Biochemist: The target is ribosome-binding factor A from Candidatus Berkelbacteria.

Target sequence: MTYRIEKINELISQQLSMIFLADFPGEIITINFIHTNPDLSESKIYLSVSSNHKSIYDELSARAGEYRKILAEKLYLRKMPRLQFIRDEMQESVEKIEKILDKNERSP

Starting binder: SYIELADRLYNNSEDGLKGLGEILFYLFKNEKDAFLEVSYFIVKKAKRDNLSYLKDLINAMAKNFKGADGEYFTHIFKKLVKIFLRH

Computed backbone of the complex, before any changes:
Amino acid sequence: MTYRIEKINELISQQLSMIFLADFPGEIITINFIHTNPDLSESKIYLSVSSNHKSIYDELSARAGEYRKILAEKLYLRKMPRLQFIRDEMQESVEKIEKILDKNERSP
Amino acid sequence: SYIELADRLYNNSEDGLKGLGEILFYLFKNEKDAFLEVSYFIVKKAKRDNLSYLKDLINAMAKNFKGADGEYFTHIFKKLVKIFLRH
């Protein structure tokens, strides 16, 4: 069965979100954006971690092969991409500026 | 300054969209604060002048900046446009 890239990203996001709930029960891990190469060689997964601890990002990166194997067993893809987890630093900046703008619009 | 360069590119009808996209992408990768400032300047200027300019700019970005970094850049810029137009 062949899927469009957008559907592949959706399936990866859904499965990883469930895995992260089980593996990191004290954290909220939000997947903000996924880019998957058209040849399915790699998926870049931009995410935020509620604590923002570097150790959580490091653990995700160290376990990327483990997560790839789990996804390969659950998803019917012609090729399962390698996973790269990326701290979504720009999302952090976007949220900061939005908060500042919301404060400035509130009338006393 | 980046604001002065962005203003010149905004007012240039021939290659201004491509040039502005290139400056924004450079800033996105290298100068995050400047990227936010220039993005705000452009969105506010287009809000006053012609909102369809933002659609044209986003389309130019999507056409000219492919791959993971380019798609992420365009994704972030679209978010900023929504935020800055609301405020």
């Amino acid at each position: 069965m062949t899927y469009r890239i957008e559907k592949i990203n959706e399936l990866i996001s859904q499965q990883l979100s469930m895995i992260f709930l089980a593996d990191f029960p004290g954290e909220i891990i939000t997947i903000n954006f996924i880019h998957t190469n058209p040849d399915l060689s790699e998926s870049k997964i931009y995410l935020s971690v509620s604590s923002n601890h570097k150790s959580i990002y490091d653990e995700l990166s160290a376990r990327a092969g483990e997560y790839r194997k789990i996804l390969a067993e659950k998803l019917y893809l012609r090729k399962m991409p390698r996973l790269q987890f990326i701290r979504d630093e720009m999302q952090e900046s976007v949220e900061k500026i939005e908060k500042i703008l919301d404060k400035n619009e509130r009338s006393p | 300054s980046y604001i002065e360069l962005a203003d010149r590119l905004y007012n240039n009808s021939e290659d201004g969209l491509k040039g502005l996209g290139e400056i924004l992408f450079y800033l996105f990768k290298n100068e995050k604060d400047a990227f936010l400032e220039v993005s705000y300047f452009i969105v506010k200027k287009a809000k006053r002048d012609n909102l369809s300019y933002l659609k044209d700019l986003i389309n130019a970005m999507a056409k000219n900046f492919k791959g993971a970094d380019g798609e992420y850049f365009t994704h972030i810029f679209k978010k900023l446009v929504k935020i800055f137009l609301r405020h």

Structural biologist: All structures and binding outcomes here are computed predictions, not measurements.

Biochemist: How does the binder fare with Leu36→Phe, Phe84→Tyr and His87→Gln?

Structural biologist: It scores above the start and becomes the working design. In helix 3, Leu36 only grazes target Ser93, whereas Phe36 lies against Met90, Ser93, Val94 and Ile97. Tyr84 in helix 5 keeps target Ile97 and Leu101; terminal Gln87 keeps Leu101 but loses histidine's hydrogen bonds to Asp102 and Glu105. Better nonpolar coverage may outweigh that loss, though no mutation is isolated.

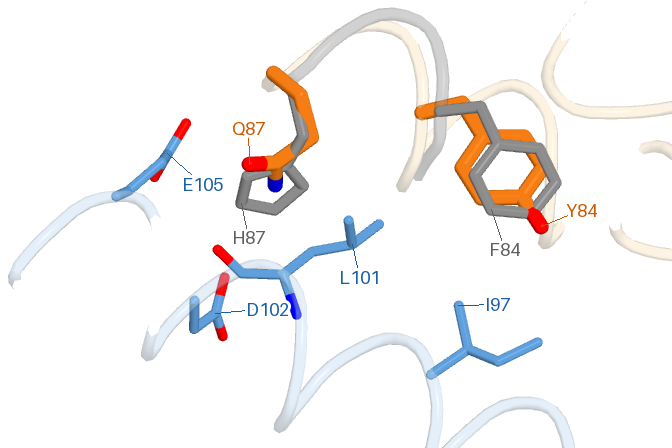
His87→Gln and Phe84→Tyr near target Ile97, Leu101, Asp102 and Glu105, with old side chains gray, new ones orange and target residues blue. Throughout, dashed lines are the polar contacts of just the one model drawn; the discussion ignores those that don't recur across predictions.

Biochemist: What about Arg8→Gln with Glu37→Lys?

Structural biologist: This candidate scores above the working design, so both mutations carry forward. These positions, in helices 1 and 3, have no lasting target contact before or after, so contacts don't explain the gain.

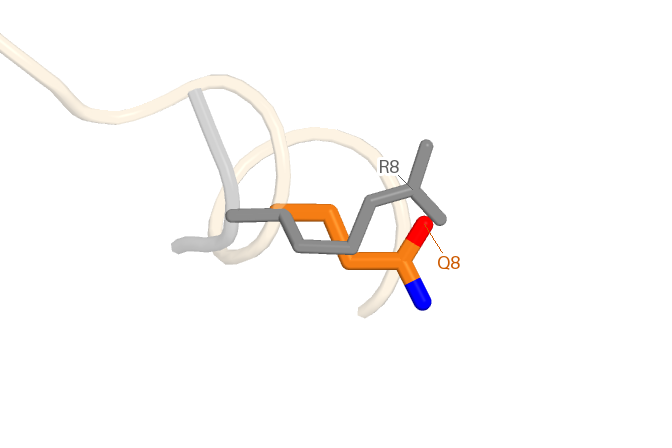
Arg8→Gln, with no target residue close enough to draw.

Biochemist: And Asn12→Ser with Asp69→Glu?

Structural biologist: The pair scores below the working design and is dropped. Loop position 12 stays off the interface. In helix 5, Asp69 brushes target Tyr46 and the longer glutamate doesn't, which is too little to explain much.

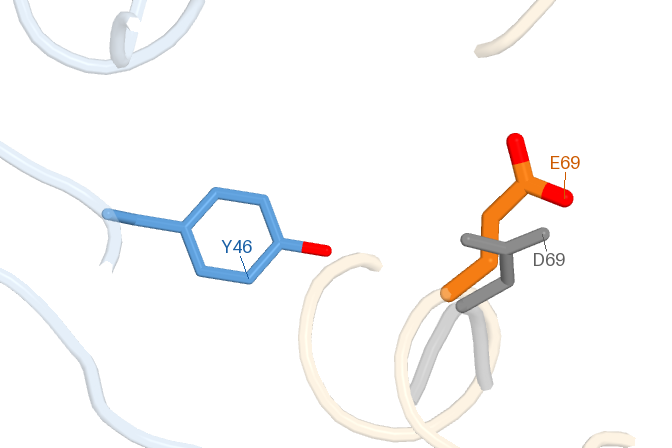
Asp69→Glu beside target Tyr46.

Biochemist: What do Phe36→Tyr, Lys79→Arg and Arg86→Tyr do?

Structural biologist: Together they score far below the working design. Tyr36 hydrogen-bonds to target Ser93 but loses Val94. Helix 5 gives up Lys79's hydrogen bond to target Gln91 and Arg86's salt bridge to target Glu98, which neutral tyrosine cannot replace. Any of these losses could matter.

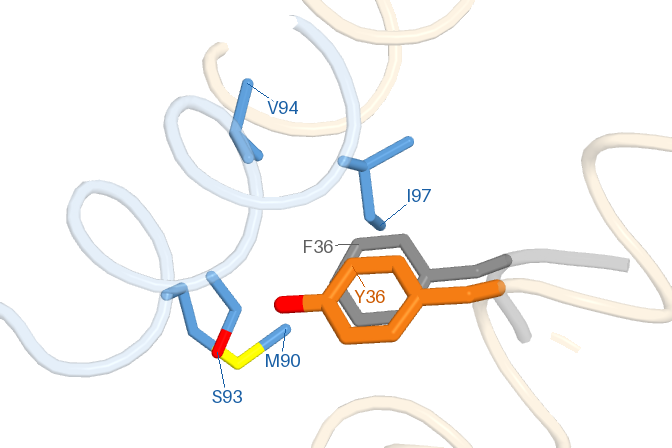
Phe36→Tyr among target Met90, Ser93, Val94 and Ile97.

Biochemist: How about Ala68→Pro and Tyr84→Lys?

Structural biologist: That candidate scores far below the working design. Pro68, in helix 5, retains alanine's contacts with target His35 and Lys44, but Lys84 leaves target Ile97 and Leu101. A charged side chain probably suits that greasy patch less than a ring does.

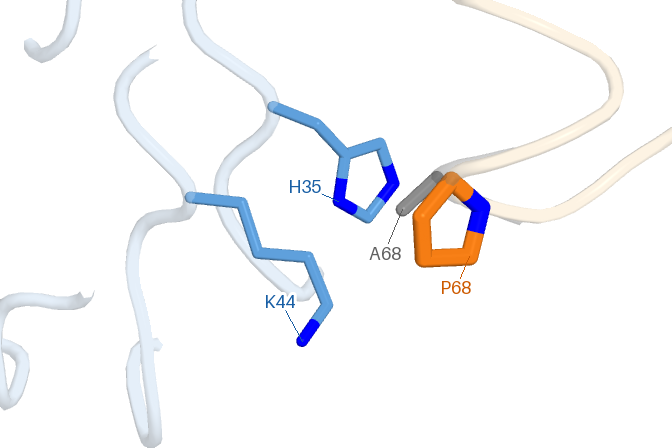
Ala68→Pro beside target His35 and Lys44.

Biochemist: Leu80→Tyr with Gln87→Asn?

Structural biologist: The result is far below the working design. Asn87 adds a hydrogen bond to target Asp102, but position 80 in helix 5 trades target Val94 for Ile97, which binder Tyr84 no longer touches. The larger side chain may crowd its neighbor.

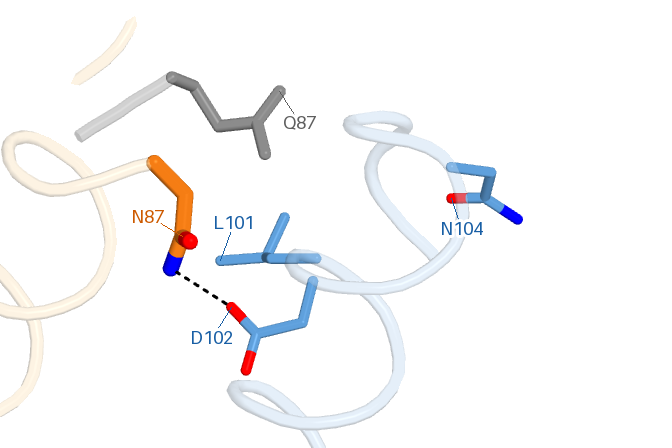
Gln87→Asn near target Leu101, Asp102 and Asn104.

Biochemist: What happens with Lys32→Val, Tyr84→Gln and Gln87→Lys?

Structural biologist: They score far below the working design. Val32 in helix 3 still meets target Met90, Lys87 forms a salt bridge with target Asp102, and binder Tyr40 reaches target Leu101. Those gains apparently cannot offset Gln84 losing the ring's contacts with target Ile97 and Leu101.

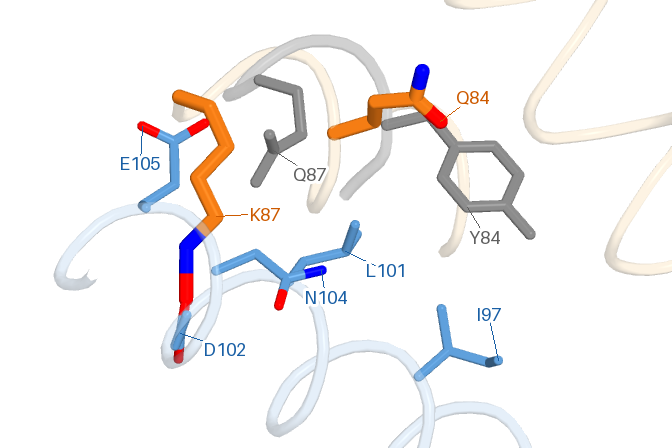
Gln87→Lys and Tyr84→Gln near target Ile97, Leu101, Asp102 and Glu105.

Biochemist: And Lys32→Leu plus Leu80→Phe?

Structural biologist: This also scores far below the working design. Leu32 keeps target Met90, Phe80 spans target Val94 and Ile97, and binder Lys79 gains Val94. However, binder Phe35 loses Met90, so added bulk may disturb the neighboring fit.

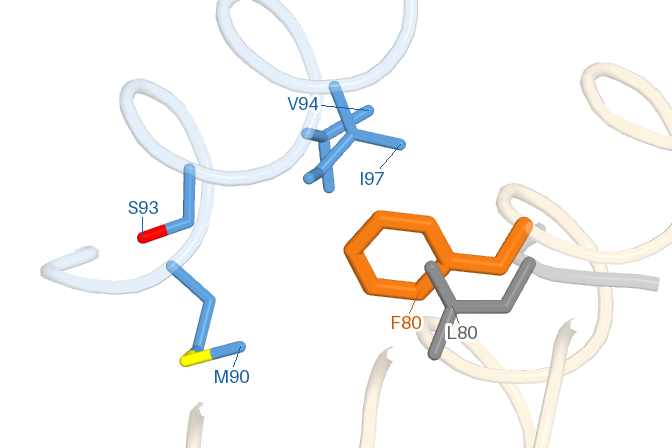
Leu80→Phe near target Met90, Ser93, Val94 and Ile97.

Biochemist: Where do Gly67→Met and Glu71→Arg land?

Structural biologist: Below the working design. Loop residue 67 loses its faint touch on target His35. In helix 5, Arg71 rests against target Phe33 and His35 without glutamate's hydrogen bond to the histidine, suggesting that an acceptor is useful there.

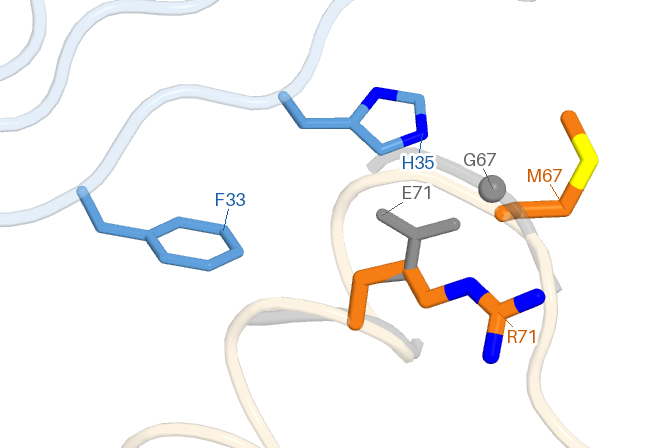
Glu71→Arg and Gly67→Met beside target Phe33 and His35.

Biochemist: What of Phe35→Leu with Gly67→Ser?

Structural biologist: That pair scores far below the working design. Ser67 skims target His35 much as glycine does, while Leu35 in helix 3 scarcely reaches target Met90. Losing the ring's fit against methionine is a plausible cause, though serine could also constrain the loop.

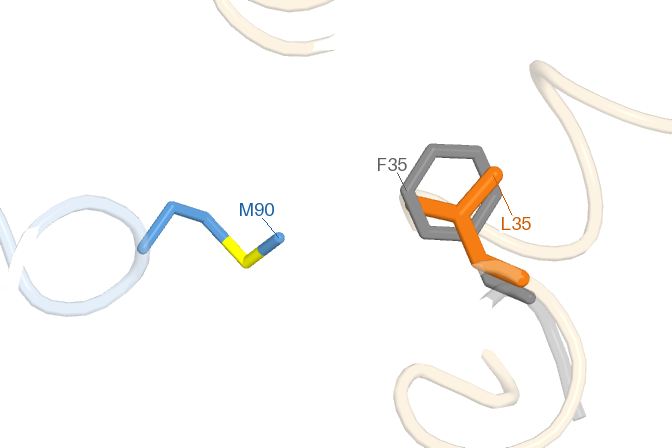
Phe35→Leu beside target Met90.

Biochemist: Ala68→Gln and His75→Tyr?

Structural biologist: They score below the working design. Both helix 5 positions keep their partners, with Gln68 adding a hydrogen bond to target Tyr46 and Tyr75 another to the backbone of target Asn32. The contacts leave the decline unexplained.

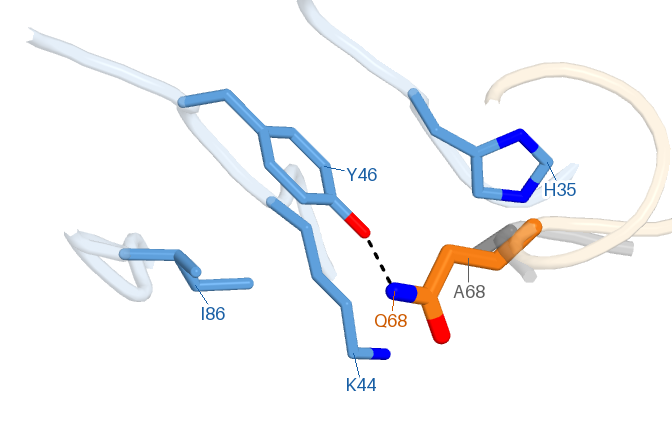
Ala68→Gln near target His35, Lys44 and Tyr46.

Biochemist: How do Phe28→Trp, Lys79→Asp and Ile83→Lys fare?

Structural biologist: They score far below the working design, and the binder cannot be placed reliably, so the new contacts are unknown. Beforehand, Phe28 in helix 2 meets target Met90, while Lys79 and Ile83 in helix 5 meet target Gln91 and Glu98. Added bulk or altered charge could be responsible.

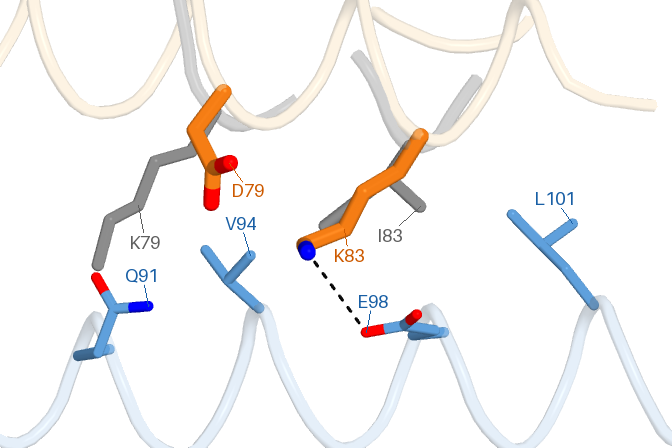
Ile83→Lys and Lys79→Asp with target Gln91, Val94, Glu98 and Leu101.

Biochemist: And Ile3→Val with Leu9→Asn?

Structural biologist: This candidate scores above the working design and replaces it. Both positions lie in helix 1, and neither old nor new residues steadily touch the target, so the interface offers no explanation.

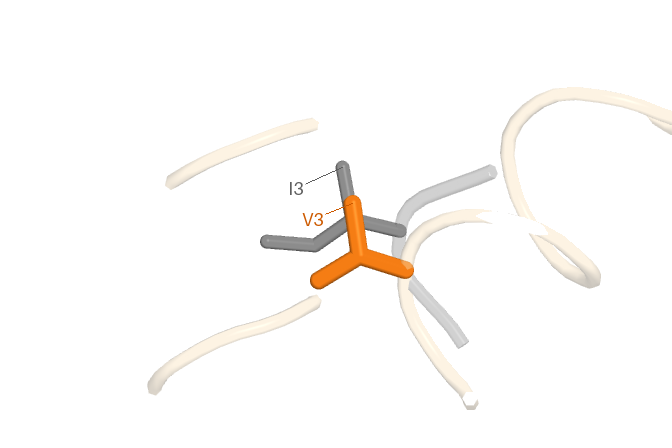
Ile3→Val, with no target residue within drawing range.

Biochemist: What about Phe28→Val, Tyr84→His and Arg86→Glu?

Structural biologist: These score far below the new working design. Val28 keeps target Met90 and binder Ile76 gains target Val94, but His84 loses target Ile97. Glu86 forfeits arginine's salt bridges to target Glu98 and Asp102, acids that would be expected to repel it.

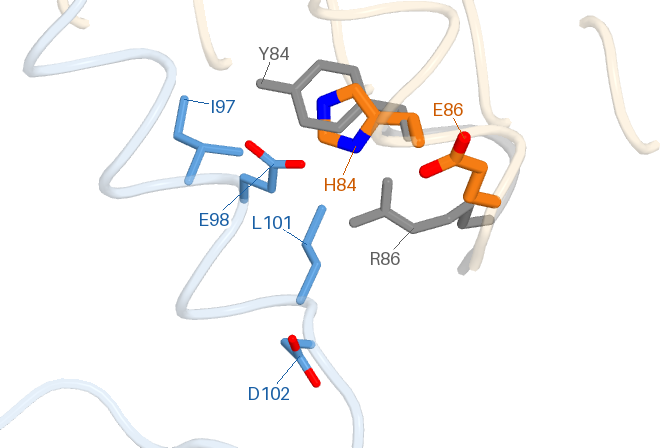
Tyr84→His and Arg86→Glu near target Ile97, Glu98, Leu101 and Asp102.

Biochemist: Phe36→Tyr, Ala68→Leu and Tyr72→Gln?

Structural biologist: The combination scores far below the working design. Leu68 and Gln72 both engage target Tyr46, but Gln72, in helix 5, loses tyrosine's hold on target Asp88 and Met90. Tyr36 leaves target Met90 and Val94, and binder Lys32 and Phe35 also lose Met90. The cluster around that methionine seems to open up.

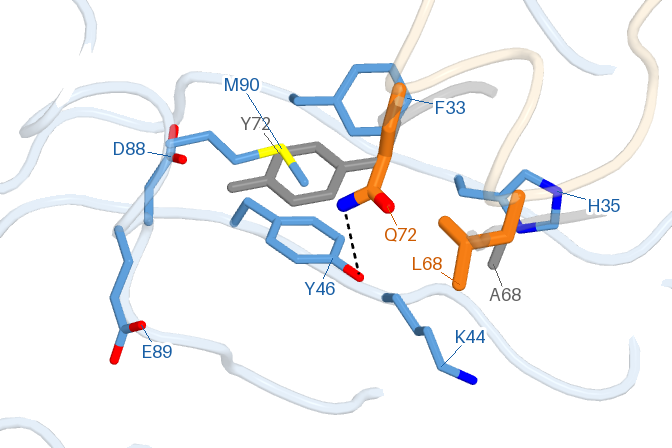
Tyr72→Gln and Ala68→Leu near target Phe33, His35, Tyr46, Asp88 and Met90.

Biochemist: What if Phe36→Tyr comes with Glu71→Tyr?

Structural biologist: It scores far below the working design, with no dependable placement from which to read contacts. The mutations may disrupt Phe36's largely nonpolar seat and Glu71's hydrogen bond to target His35.

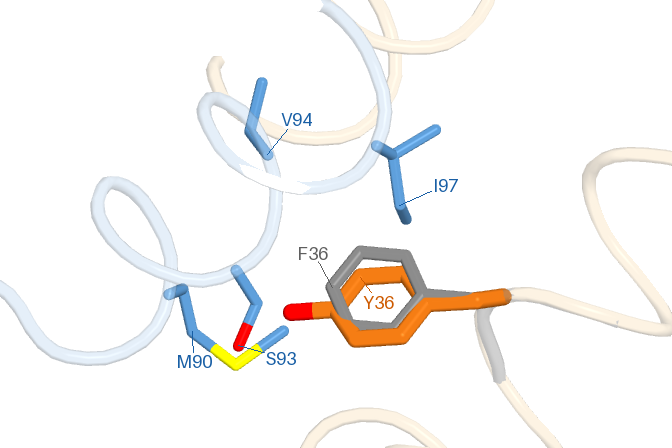
Phe36→Tyr laid onto the earlier design's pose, with target Met90, Ser93, Val94 and Ile97.

Biochemist: How about Lys32→Ile and Ile76→Val?

Structural biologist: That candidate scores far below the working design. Both positions still touch target Met90, but isoleucine cannot make the hydrogen bond Lys32 now offers target Ser93. The shorter Val76 in helix 5 may also fit more loosely.

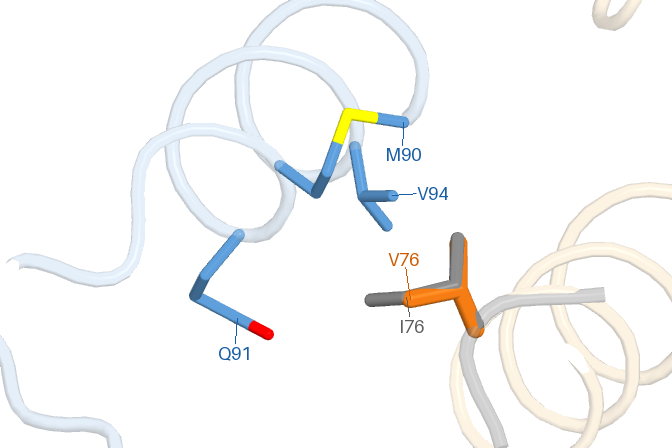
Ile76→Val near target Met90, Gln91 and Val94.

Biochemist: And Phe35→Leu with Tyr72→Phe?

Structural biologist: Together they score far below the working design. Leu35 loses target Met90. Phe72 preserves the ring's contacts but lacks the hydroxyl that hydrogen-bonds to target Asp88. Either loss could contribute.

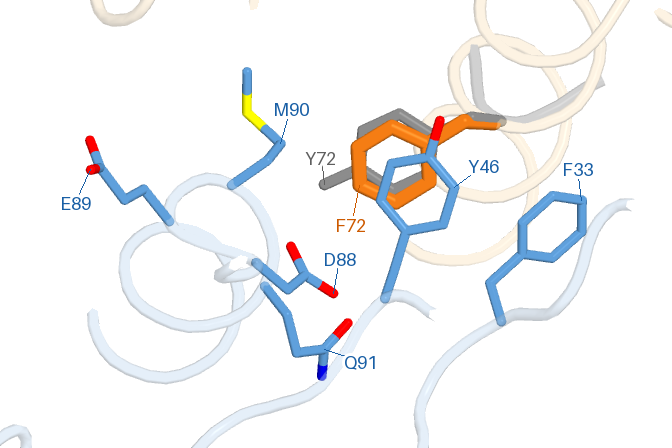
Tyr72→Phe among target Phe33, Tyr46, Asp88 and Met90.

Biochemist: What do Lys32→Ala, Phe35→Leu and Ala68→Gly give?

Structural biologist: A candidate scoring far below the working design. Ala32 hardly reaches target Met90 and loses the bond to Ser93, Leu35 slips off Met90, and Gly68 merely grazes target His35 and Tyr46. These smaller residues probably leave the interface underfilled.

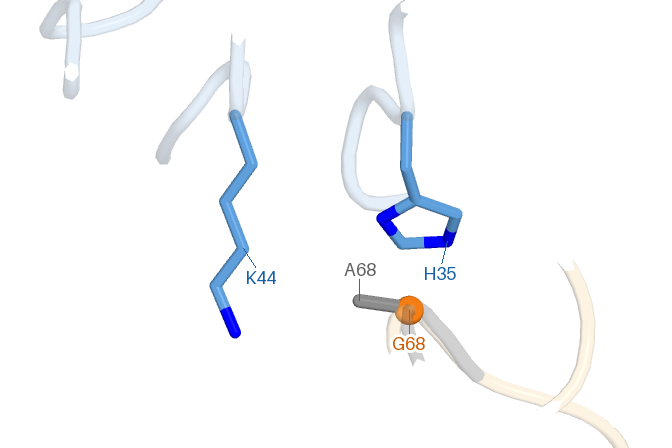
Ala68→Gly beside target His35 and Lys44.

Biochemist: Which design comes out best overall?

Structural biologist: The one carrying Ile3→Val, Arg8→Gln, Leu9→Asn, Leu36→Phe, Glu37→Lys, Phe84→Tyr and His87→Gln. It scores far above the start, with a confidently predicted interface.

Final binder: SYVELADQNYNNSEDGLKGLGEILFYLFKNEKDAFFKVSYFIVKKAKRDNLSYLKDLINAMAKNFKGADGEYFTHIFKKLVKIYLRQ

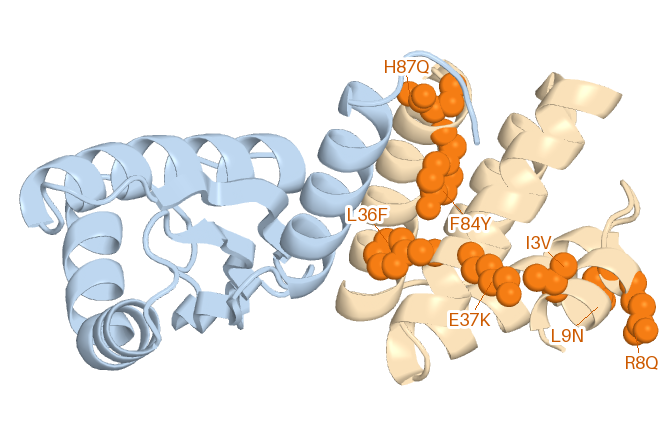
The final complex, target pale blue and binder pale orange, with side chains that differ from the start as orange spheres.

Biochemist: So what does this target want from a binder?

Structural biologist: The predictions favor enclosing target Met90 with binder Phe28, Lys32, Phe35, Phe36, Tyr72 and Ile76. Along the same target helix, Val94, Ile97 and Leu101 suit the binder's Phe36, Leu80 and an aromatic ring at 84. Against the target's strands, they favor small Ala68 by target His35 and Lys44, and His75 on target Phe33.

The favored polar pairings, binder first, are Lys32 with Ser93, Glu71 with His35, Tyr72 with Asp88, Lys79 with Gln91, and Arg86 with Glu98 and Asp102.

Because mutations come in groups, individual preferences remain inferences, and some gains arise without any direct contact. Still, the predictions favor avoiding leucine at binder position 35, tyrosine at 36, rings at 80, flexible polar chains at 84 and loss of positive charge at 86. They also favor preserving nonpolar packing over trading it for new hydrogen bonds.